# Mutations in a minibinder designed against AhpD

The target is the alkyl hydroperoxide reductase AhpD from Bacteroidota.

Target sequence: MTTLSAPNQLLEDASSRYLRDMRVNLNSIFELENINKKEAALLGVAIAANGRNERTLSYFTEAAREHGATTEEIGDAVACASLLSANNVLYRFRHFTEKDTYEQLPARIKMNIMMNPVLGKEFFELVSLAVSAVNGCERCVKAHEASLLQLGTREERIFESIRVAAIVESVNKVF

Starting binder sequence: KGEELTRRAEGLREEMRLAGDKPVVYFMDHVLGALEDEDGDATVEQIQAYLRSLPFPSVQAFLRQ

Co-folded model of the target and the binder:
């Protein structure tokens, strides 16, 4: 059992094979090879905030603090989820419409946090990618993946961050 | 803030838009947003450091000008 006790209790109380899989998956994100426990918790914070699930957010905030995250790092993960959600709307719209006018018009979304993130450049990009994947913004995913690969981030680390996002999103749906 | 940097960054964004380089346009939107935000907490120096951190050849060539 990991540090996430309340969602696991709910899932076990439901007593189904489907929900058992969700419990096993939730525990697994803290045992990854290329994403440490602090990073898994901070990714969980971002995805929970993105899904507006207060119970999941509270759990991952506590897990992040338990694994040494600062208040500033937790805040940065929440802010990243919020601001990338705005990007995810705008760039999906531009992608869907394919109109030159919308490509030319300035975005005018404040993203100062991206300039010098508390989470650091590489991990901020991982969180940005994960949020964007959940929200289905192909252009955002491609941009952040390109940035990560150019920074030297291993593909296994990228994929594990996506696995964390997928699992946390599944918990957001039931908890 | 940084009027000359802003004009140059706008030029790079337009060049990359016409070339179809979606990732560079994506990141340059955020650079331009920070430059346009006179009251934002990102300084010109921090924005320049961010640009140096972008791993795209077109951005690095831009910085060498």
């Amino acid at each position: 059992m990991t540090t996430l006790s309340a969602p696991n209790q709910l899932l076990e109380d439901a007593s189904s094979r489907y929900l058992r899989d969700m419990r096993v998956n939730l525990n697994s994100i803290f045992e990854l090879e290329n994403i440490n426990k602090k990073e898994a918790a901070l990714l969980g914070v971002a995805i929970a905030a993105n899904g507006r699930n207060e119970r999941t957010l509270s759990y991952f905030t506590e897990a992040a603090r338990e694994h040494g995250a600062t208040t500033e790092e937790i805040g940065d993960a929440v802010a990243c989820a919020s601001l990338l959600s705005a990007n995810n709307v705008l760039y999906r719209f531009r992608h869907f419409t394919e109109k030159d006018t919308y490509e030319q018009l300035p975005a005018r979304i404040k993203m100062n946090i991206m300039m010098n993130p508390v989470l650091g450049k590489e991990f901020f990009e991982l969180v940005s990618l994960a949020v964007s994947a959940v929200n289905g913004c192909e252009r955002c995913v491609k941009a952040h993946e390109a940035s990560l690969l150019q920074l030297g981030t291993r593909e296994e680390r990228i994929f594990e961050s996506i696995r964390v996002a997928a699992i946390v999103e599944s918990v957001n749906k039931v908890f | 803030k940084g009027e000359e940097l802003t004009r140059r960054a706008e030029g790079l964004r337009e060049e990359m838009r016409l070339a179809g380089d979606k990732p560079v346009v994506y990141f340059m939107d955020h650079v331009l947003g920070a430059l346009e935000d006179e009251d934002g907490d990102a300084t010109v120096e921090q924005i320049q450091a961010y640009l140096r951190s972008l791993p795209f050849p077109s951005v690095q060539a831009f910085l060498r000008q």

All structures and changes in binding described here are computed, and none has been confirmed by measurement.

## A34F

The A34F variant should bind the target about as well as its parent, meaning the best design so far, here the starting binder. A34, in the binder's second helix, rests against target M115, and phenylalanine extends that contact to M111 and N112. Nearby, binder D37 trades its hydrogen bond to target N112 for a salt bridge to K110. These gains and losses may cancel, and the parent is kept.

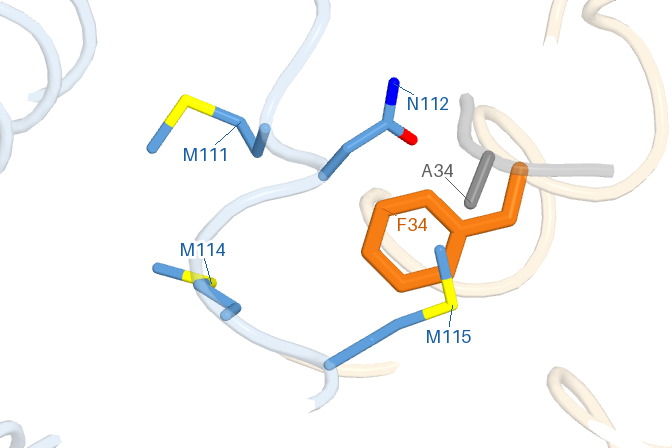
A34F beside target M111, N112, M114 and M115, with the old side chain in gray, the new one in orange and target residues in blue. In every panel, a dashed line is a polar contact in that particular model; the text follows the consensus of the predictions, so the two can differ.

## Y26F

The Y26F candidate is predicted to be a worse binder and is set aside. Y26, in helix 2, lies against target Y91, C140, A143 and H144, and hydrogen-bonds to N87 and H144. Phenylalanine keeps the packing but lacks the hydroxyl. One possible reading is that an aromatic ring held beside these polar groups is costly unless it can bond to them, which need not apply to side chains of another shape.

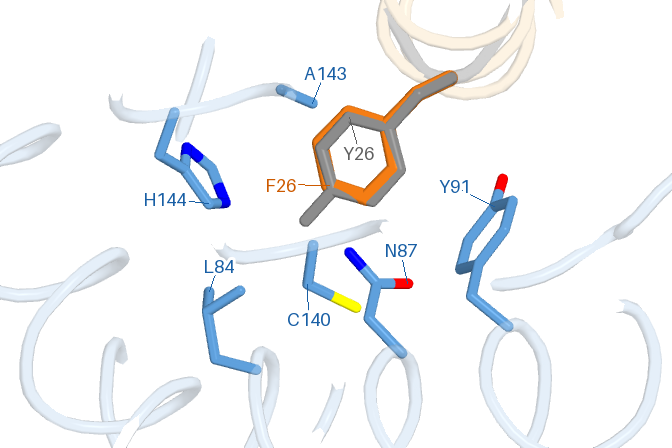
Y26F among target L84, N87, Y91, C140, A143 and H144.

## F27Y/D29E

The expected consequence of F27Y/D29E is weaker binding. Both positions lie in helix 2. Tyrosine keeps the contacts of F27 with target E125, A143, H144 and S147, reaches M114, and adds hydrogen bonds to E125 and H144. Glutamate preserves the hydrogen bond of D29 to target Y91 and its salt bridge to R94, but no longer packs against Y91. Burying a hydroxyl or lengthening the acid could each carry a cost, and neither mutation is carried forward.

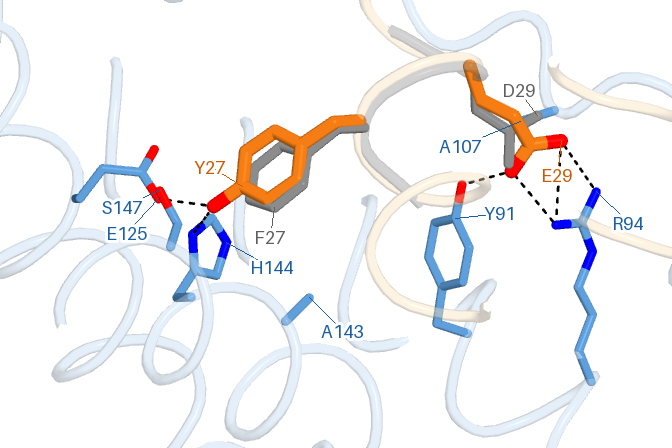
F27Y/D29E with target Y91, R94, A107, E125, A143, H144 and S147.

## Y50W

The Y50W variant should bind less tightly than the parent. Y50, in helix 3, covers target M114 and M115. Tryptophan retains both contacts and adds a hydrogen bond to the M114 backbone, so the contacts do not explain the decline. The larger ring may simply fit less comfortably, and tyrosine stays.

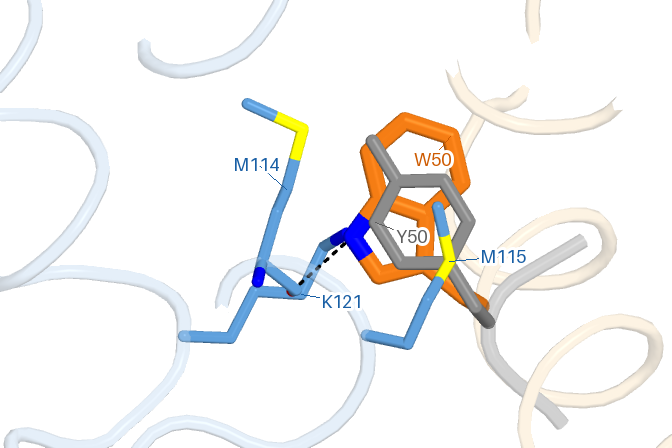
Y50W near target M114, M115 and K121.

## H30L/Q46N

H30L/Q46N probably makes a worse binder. In helix 2, leucine keeps the packing of H30 against target M111 and M114 but cannot hydrogen-bond to N87. In helix 3, Q46 only grazes target M115 and N116, and the shorter asparagine makes no stable contact. Either the branched leucine or the shortened amide could be responsible, and both are dropped.

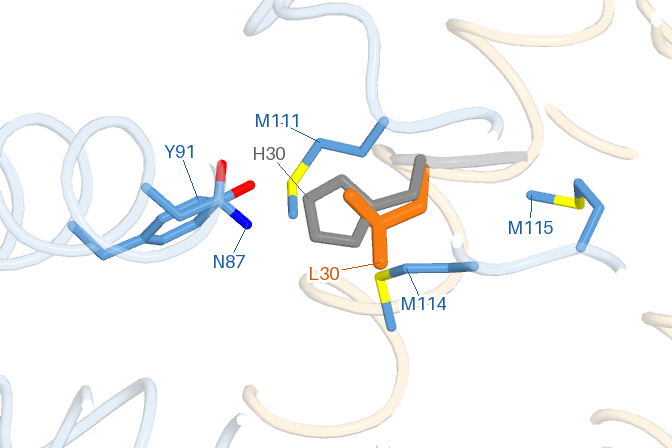
H30L with target N87, Y91, M111, M114 and M115.

## R17H/G33Q

The predicted consequence of R17H/G33Q is preserved binding. R17, in helix 1, forms a salt bridge with target D100 and lies along E103 and Q104; histidine keeps a hydrogen bond to D100 and contact with E103. In helix 2, glutamine reaches the target loop at R108, I109 and K110, which G33 scarcely meets. Binder A42 and I47 meanwhile lose target M115. The changes may offset one another, and the parent stands.

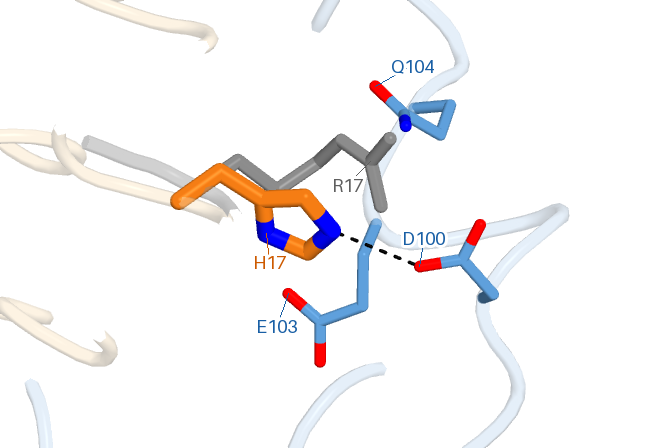
R17H facing target D100, E103 and Q104.

## P55K

The P55K variant should bind more tightly and becomes the new parent. P55, in the loop after helix 3, touches target S147 and Q150, whereas lysine touches only Q150. Elsewhere, the backbone of binder A42 gains a hydrogen bond to target N112, and F27 loses contact with E125. Lysine forms no salt bridge, so the benefit may come from releasing the backbone constraint of proline and letting the binder settle differently.

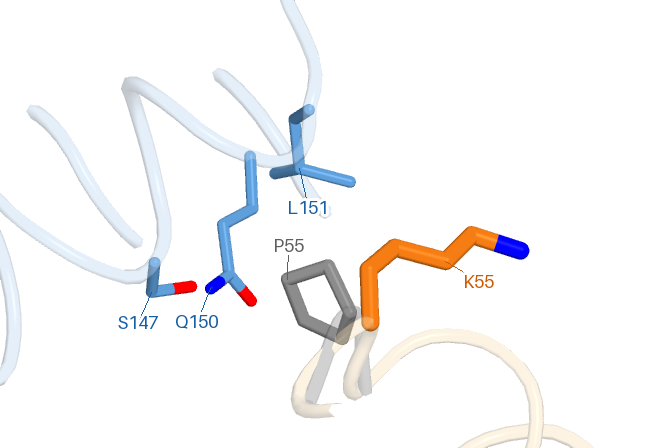
P55K next to target S147, Q150 and L151.

## A42S

A42S is predicted to be a neutral change and is not adopted. A42, in the loop between helices 2 and 3, contacts target N112 and M115 and bonds to N112 through its backbone. Serine also hydrogen-bonds to N112 and stays against M115, although binder Q46 loses contact with target N116. A small residue, polar or not, appears adequate here.

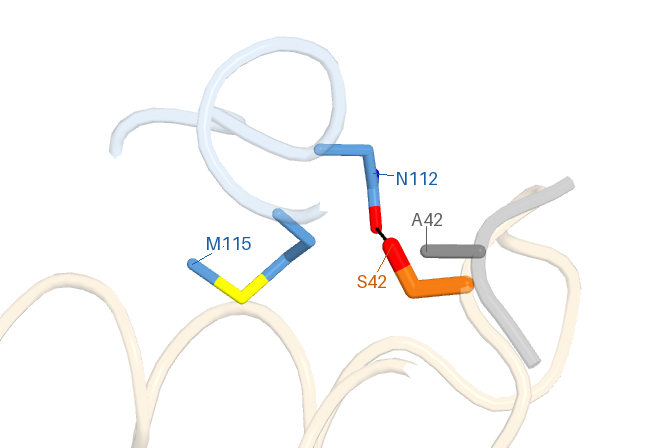
A42S beside target N112 and M115.

## R13M

The computed consequence of R13M is weakened binding, so arginine remains. R13, in helix 1, sits close to the like-charged target R94 but donates a hydrogen bond to the E103 backbone. Methionine removes the potential repulsion, yet finds no lasting contact, and binder R17 also loses its salt bridge to D100 and its contact with E103. R13 may therefore help hold this helix in place, a role that would outweigh its unfavorable neighbor.

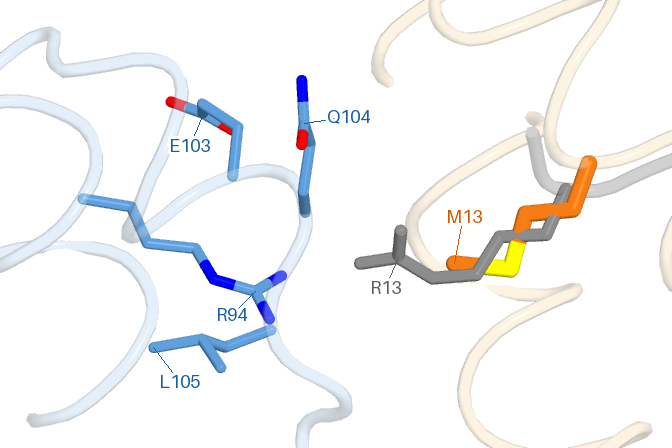
R13M near target R94, E103, Q104 and L105.

## E36D/F56K

The E36D/F56K variant should bind less tightly than the parent. E36, late in helix 2, forms a salt bridge with target R108; the shorter aspartate loses it and has a backbone hydrogen bond to K110 instead. F56, in the loop after helix 3, lies against target A146, S147 and Q150, with a backbone hydrogen bond to Q150. Lysine sustains none of these. Losing either the charge pair or the aromatic packing could explain the result, and the pair is discarded.

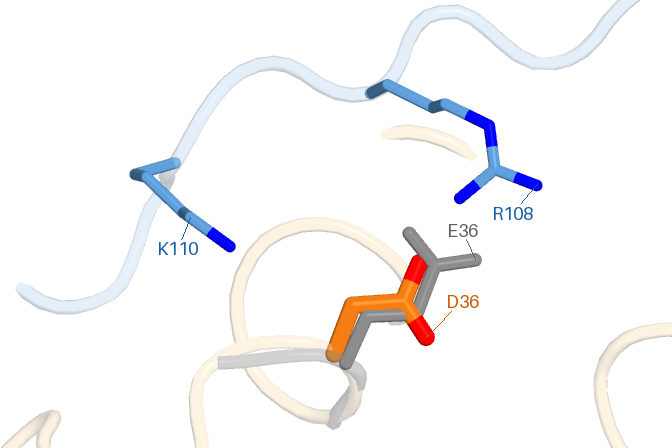
E36D with target R108 and K110.

## A42Q/S53L

A42Q/S53L is probably a worse binder and is not retained. Glutamine in the loop still touches target N112 and M115, but the backbone hydrogen bond to N112 disappears, and binder I47 loses M115. In helix 3, leucine remains against target K121 without the hydrogen bond that S53 supplies. Both sites exchange a small residue for a larger one and give up a polar contact, so the blame cannot be divided.

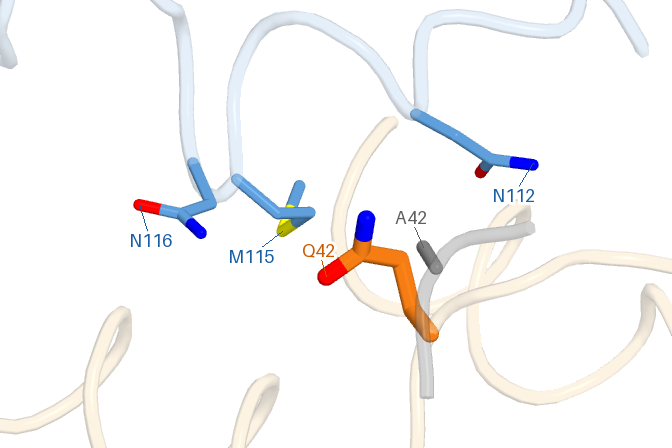
A42Q among target N112, M115 and N116.

## V31Y/Q46N

The expected consequence of V31Y/Q46N is much weaker binding, and the parent is unchanged. Position 31, in helix 2, only brushes target M115 as either valine or tyrosine, and position 46 contacts N116 as either amide. The losses lie elsewhere: binder A42 gives up target M115 and its backbone bond to N112, and D29 leaves A107. A bulky tyrosine might disturb the packing of the binder's own helices, but Q46N was also present in an earlier unfavorable pair and may contribute.

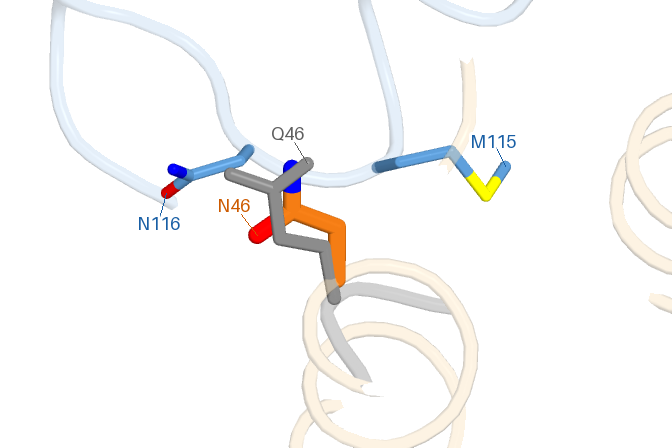
Q46N beside target M115 and N116.

## Y26I

The Y26I variant should bind about as well as the parent, which is kept. Isoleucine loses the hydrogen bonds to target N87 and H144 and much of the ring's packing, touching Y91 and R139 instead. Binder G33 gains a backbone-to-backbone hydrogen bond with target M111. The tyrosine hydrogen bonds are thus dispensable in the model. Unlike phenylalanine, the shorter isoleucine may avoid covering polar groups it cannot satisfy, although the two were tested on different parents.

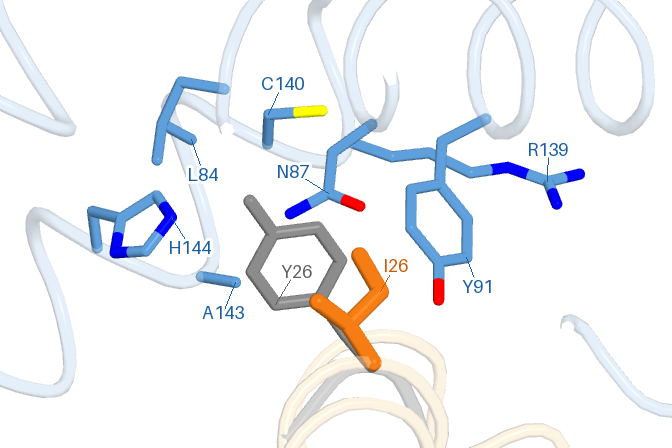
Y26I with target L84, N87, Y91, R139, C140, A143 and H144.

## P23N/H30Q

P23N/H30Q is predicted to be a better binder and becomes the parent. Near the start of helix 2, asparagine touches target A143 just as proline does. Glutamine at position 30 keeps the packing against target M111 and M114 and the hydrogen bond to N87, and adds a bond to Y91. Binder G33 also bonds to the M111 backbone, and Y50 reaches K121. A flexible amide plausibly suits this partly polar, partly hydrophobic site, but removing the proline may matter as well, and the gain belongs to the pair.

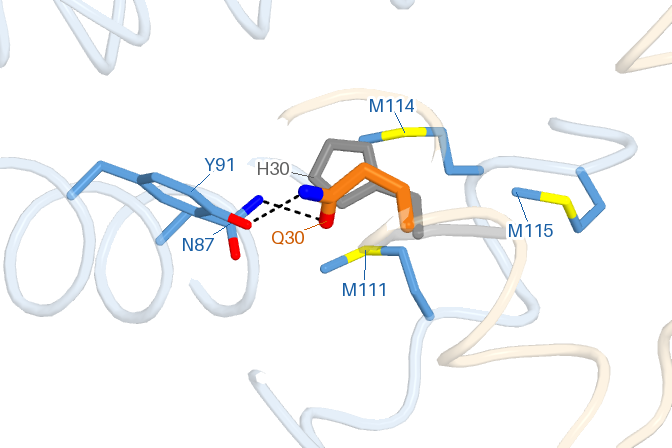
H30Q among target N87, Y91, M111, M114 and M115.

## E36P

The predicted consequence of E36P is weakened binding, and glutamate stays. Proline abolishes the salt bridge to target R108 and only skims K110, while neighboring binder D37 loses its contact with K110 and its hydrogen bond to N112. Because proline has no backbone amide hydrogen, it may distort the end of helix 2 in addition to removing the charge.

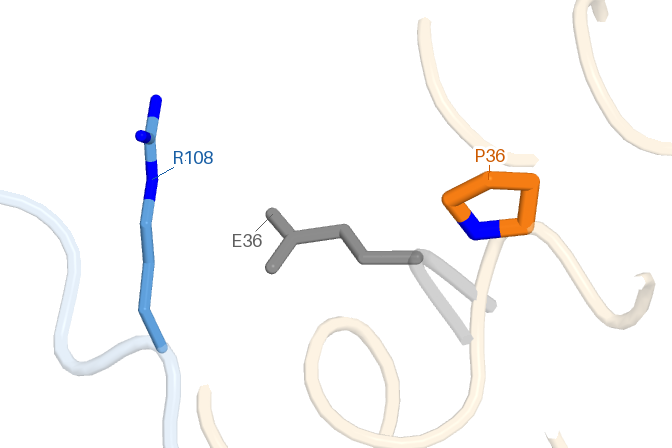
E36P opposite target R108.

## Y26Q/D29F

The Y26Q/D29F variant should bind far less tightly and is rejected. The model cannot place this binder reliably, so its new contacts are unknown. In the parent, Y26 and D29 both lie against target Y91, and D29 also hydrogen-bonds to it and pairs with R94. Phenylalanine can supply neither of the acid's polar interactions. Since isoleucine is tolerated at position 26, D29F is a reasonable suspect, but glutamine may be harmful in its own right.

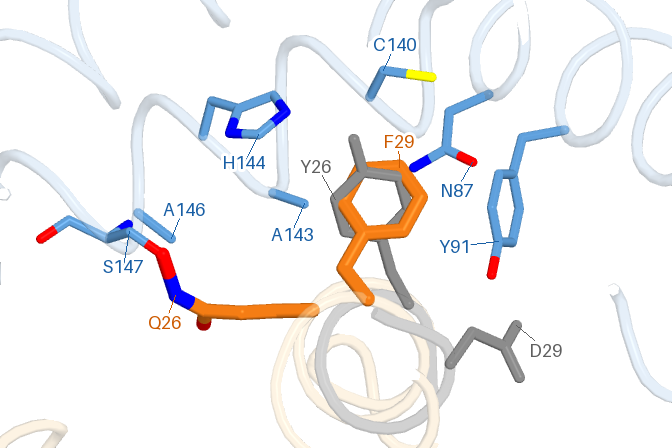
Y26Q/D29F with target N87, Y91, C140, A143, H144, A146 and S147.

## R17L/I47L

R17L/I47L probably makes a worse binder and is set aside. Leucine at position 17 stays against target E103 and Q104 but has no polar link to D100, which arginine and histidine both provide. In helix 3, leucine contacts target M115 as I47 does, and the backbone bond between binder G33 and target M111 is lost. The missing D100 interaction is a plausible cause, though the altered shape at position 47 cannot be excluded.

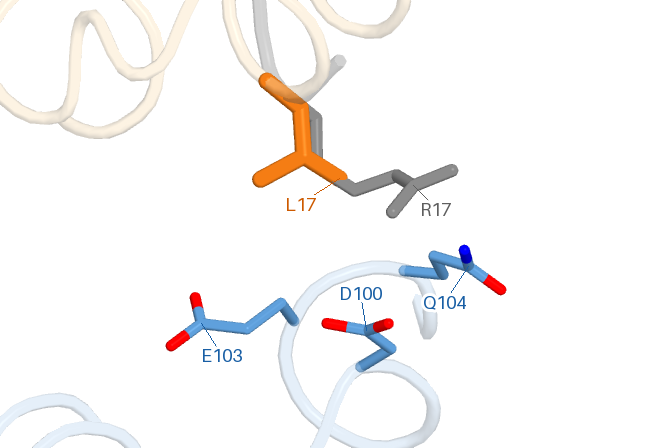
R17L facing target D100, E103 and Q104.

## Q30M

The computed consequence of Q30M is preserved binding, so glutamine is kept. Methionine remains against target M111 and M114, and replaces the hydrogen bonds to N87 and Y91 with packing against the same residues. This suggests that a long, flexible side chain that fills the site can do without hydrogen bonds.

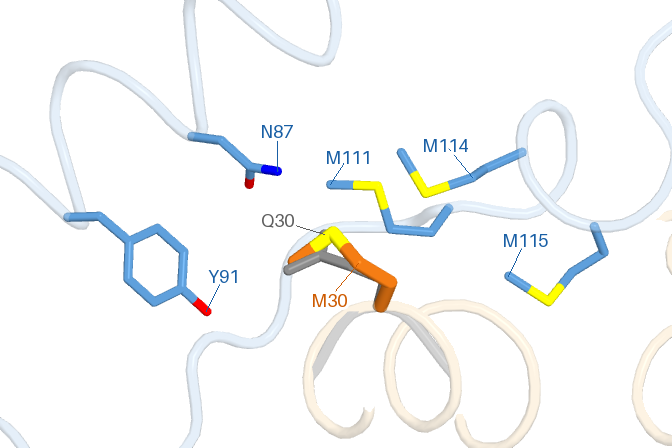
Q30M with target N87, Y91, M111, M114 and M115.

## The resulting design

The best design overall carries P23N/H30Q/P55K. It is predicted to bind far better than the starting binder, and its interface is modelled with confidence.

Final binder sequence: KGEELTRRAEGLREEMRLAGDKNVVYFMDQVLGALEDEDGDATVEQIQAYLRSLKFPSVQAFLRQ

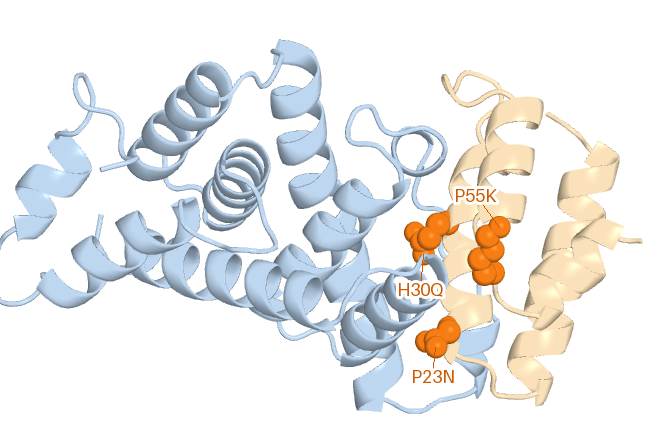
The final complex, with the target in pale blue, the binder in pale orange and the side chains that differ from the start as orange spheres.

## What AhpD favors in a binder

The predictions favor an interface centered on binder helix 2. Position 26 accepts tyrosine or isoleucine beside target Y91, and position 30 suits an unbranched, flexible glutamine or methionine between target N87, Y91, M111 and M114. F27 covers target A143, H144 and S147, while D29 supplies a short acid for Y91 and R94, although neither was varied alone.

Around this center, the favored design places R13 at the target E103 backbone, a polar partner for D100 at position 17, and E36 opposite R108. Binder I47 and Y50 cover target M115, with a small alanine or serine at position 42 beside N112. Binder S53 bonds to target K121, and F56 lies against A146 and Q150. Lysine is preferred to proline at position 55, and asparagine at position 23 is favored in combination with Q30.

The predictions argue against methionine at binder position 13, phenylalanine at 26, proline at 36 and tryptophan at 50, and most strongly against the pairs V31Y/Q46N and Y26Q/D29F. Extra bulk or an added hydrogen bond does not by itself improve predicted binding. Both favorable steps replace a proline and keep most of the existing contacts.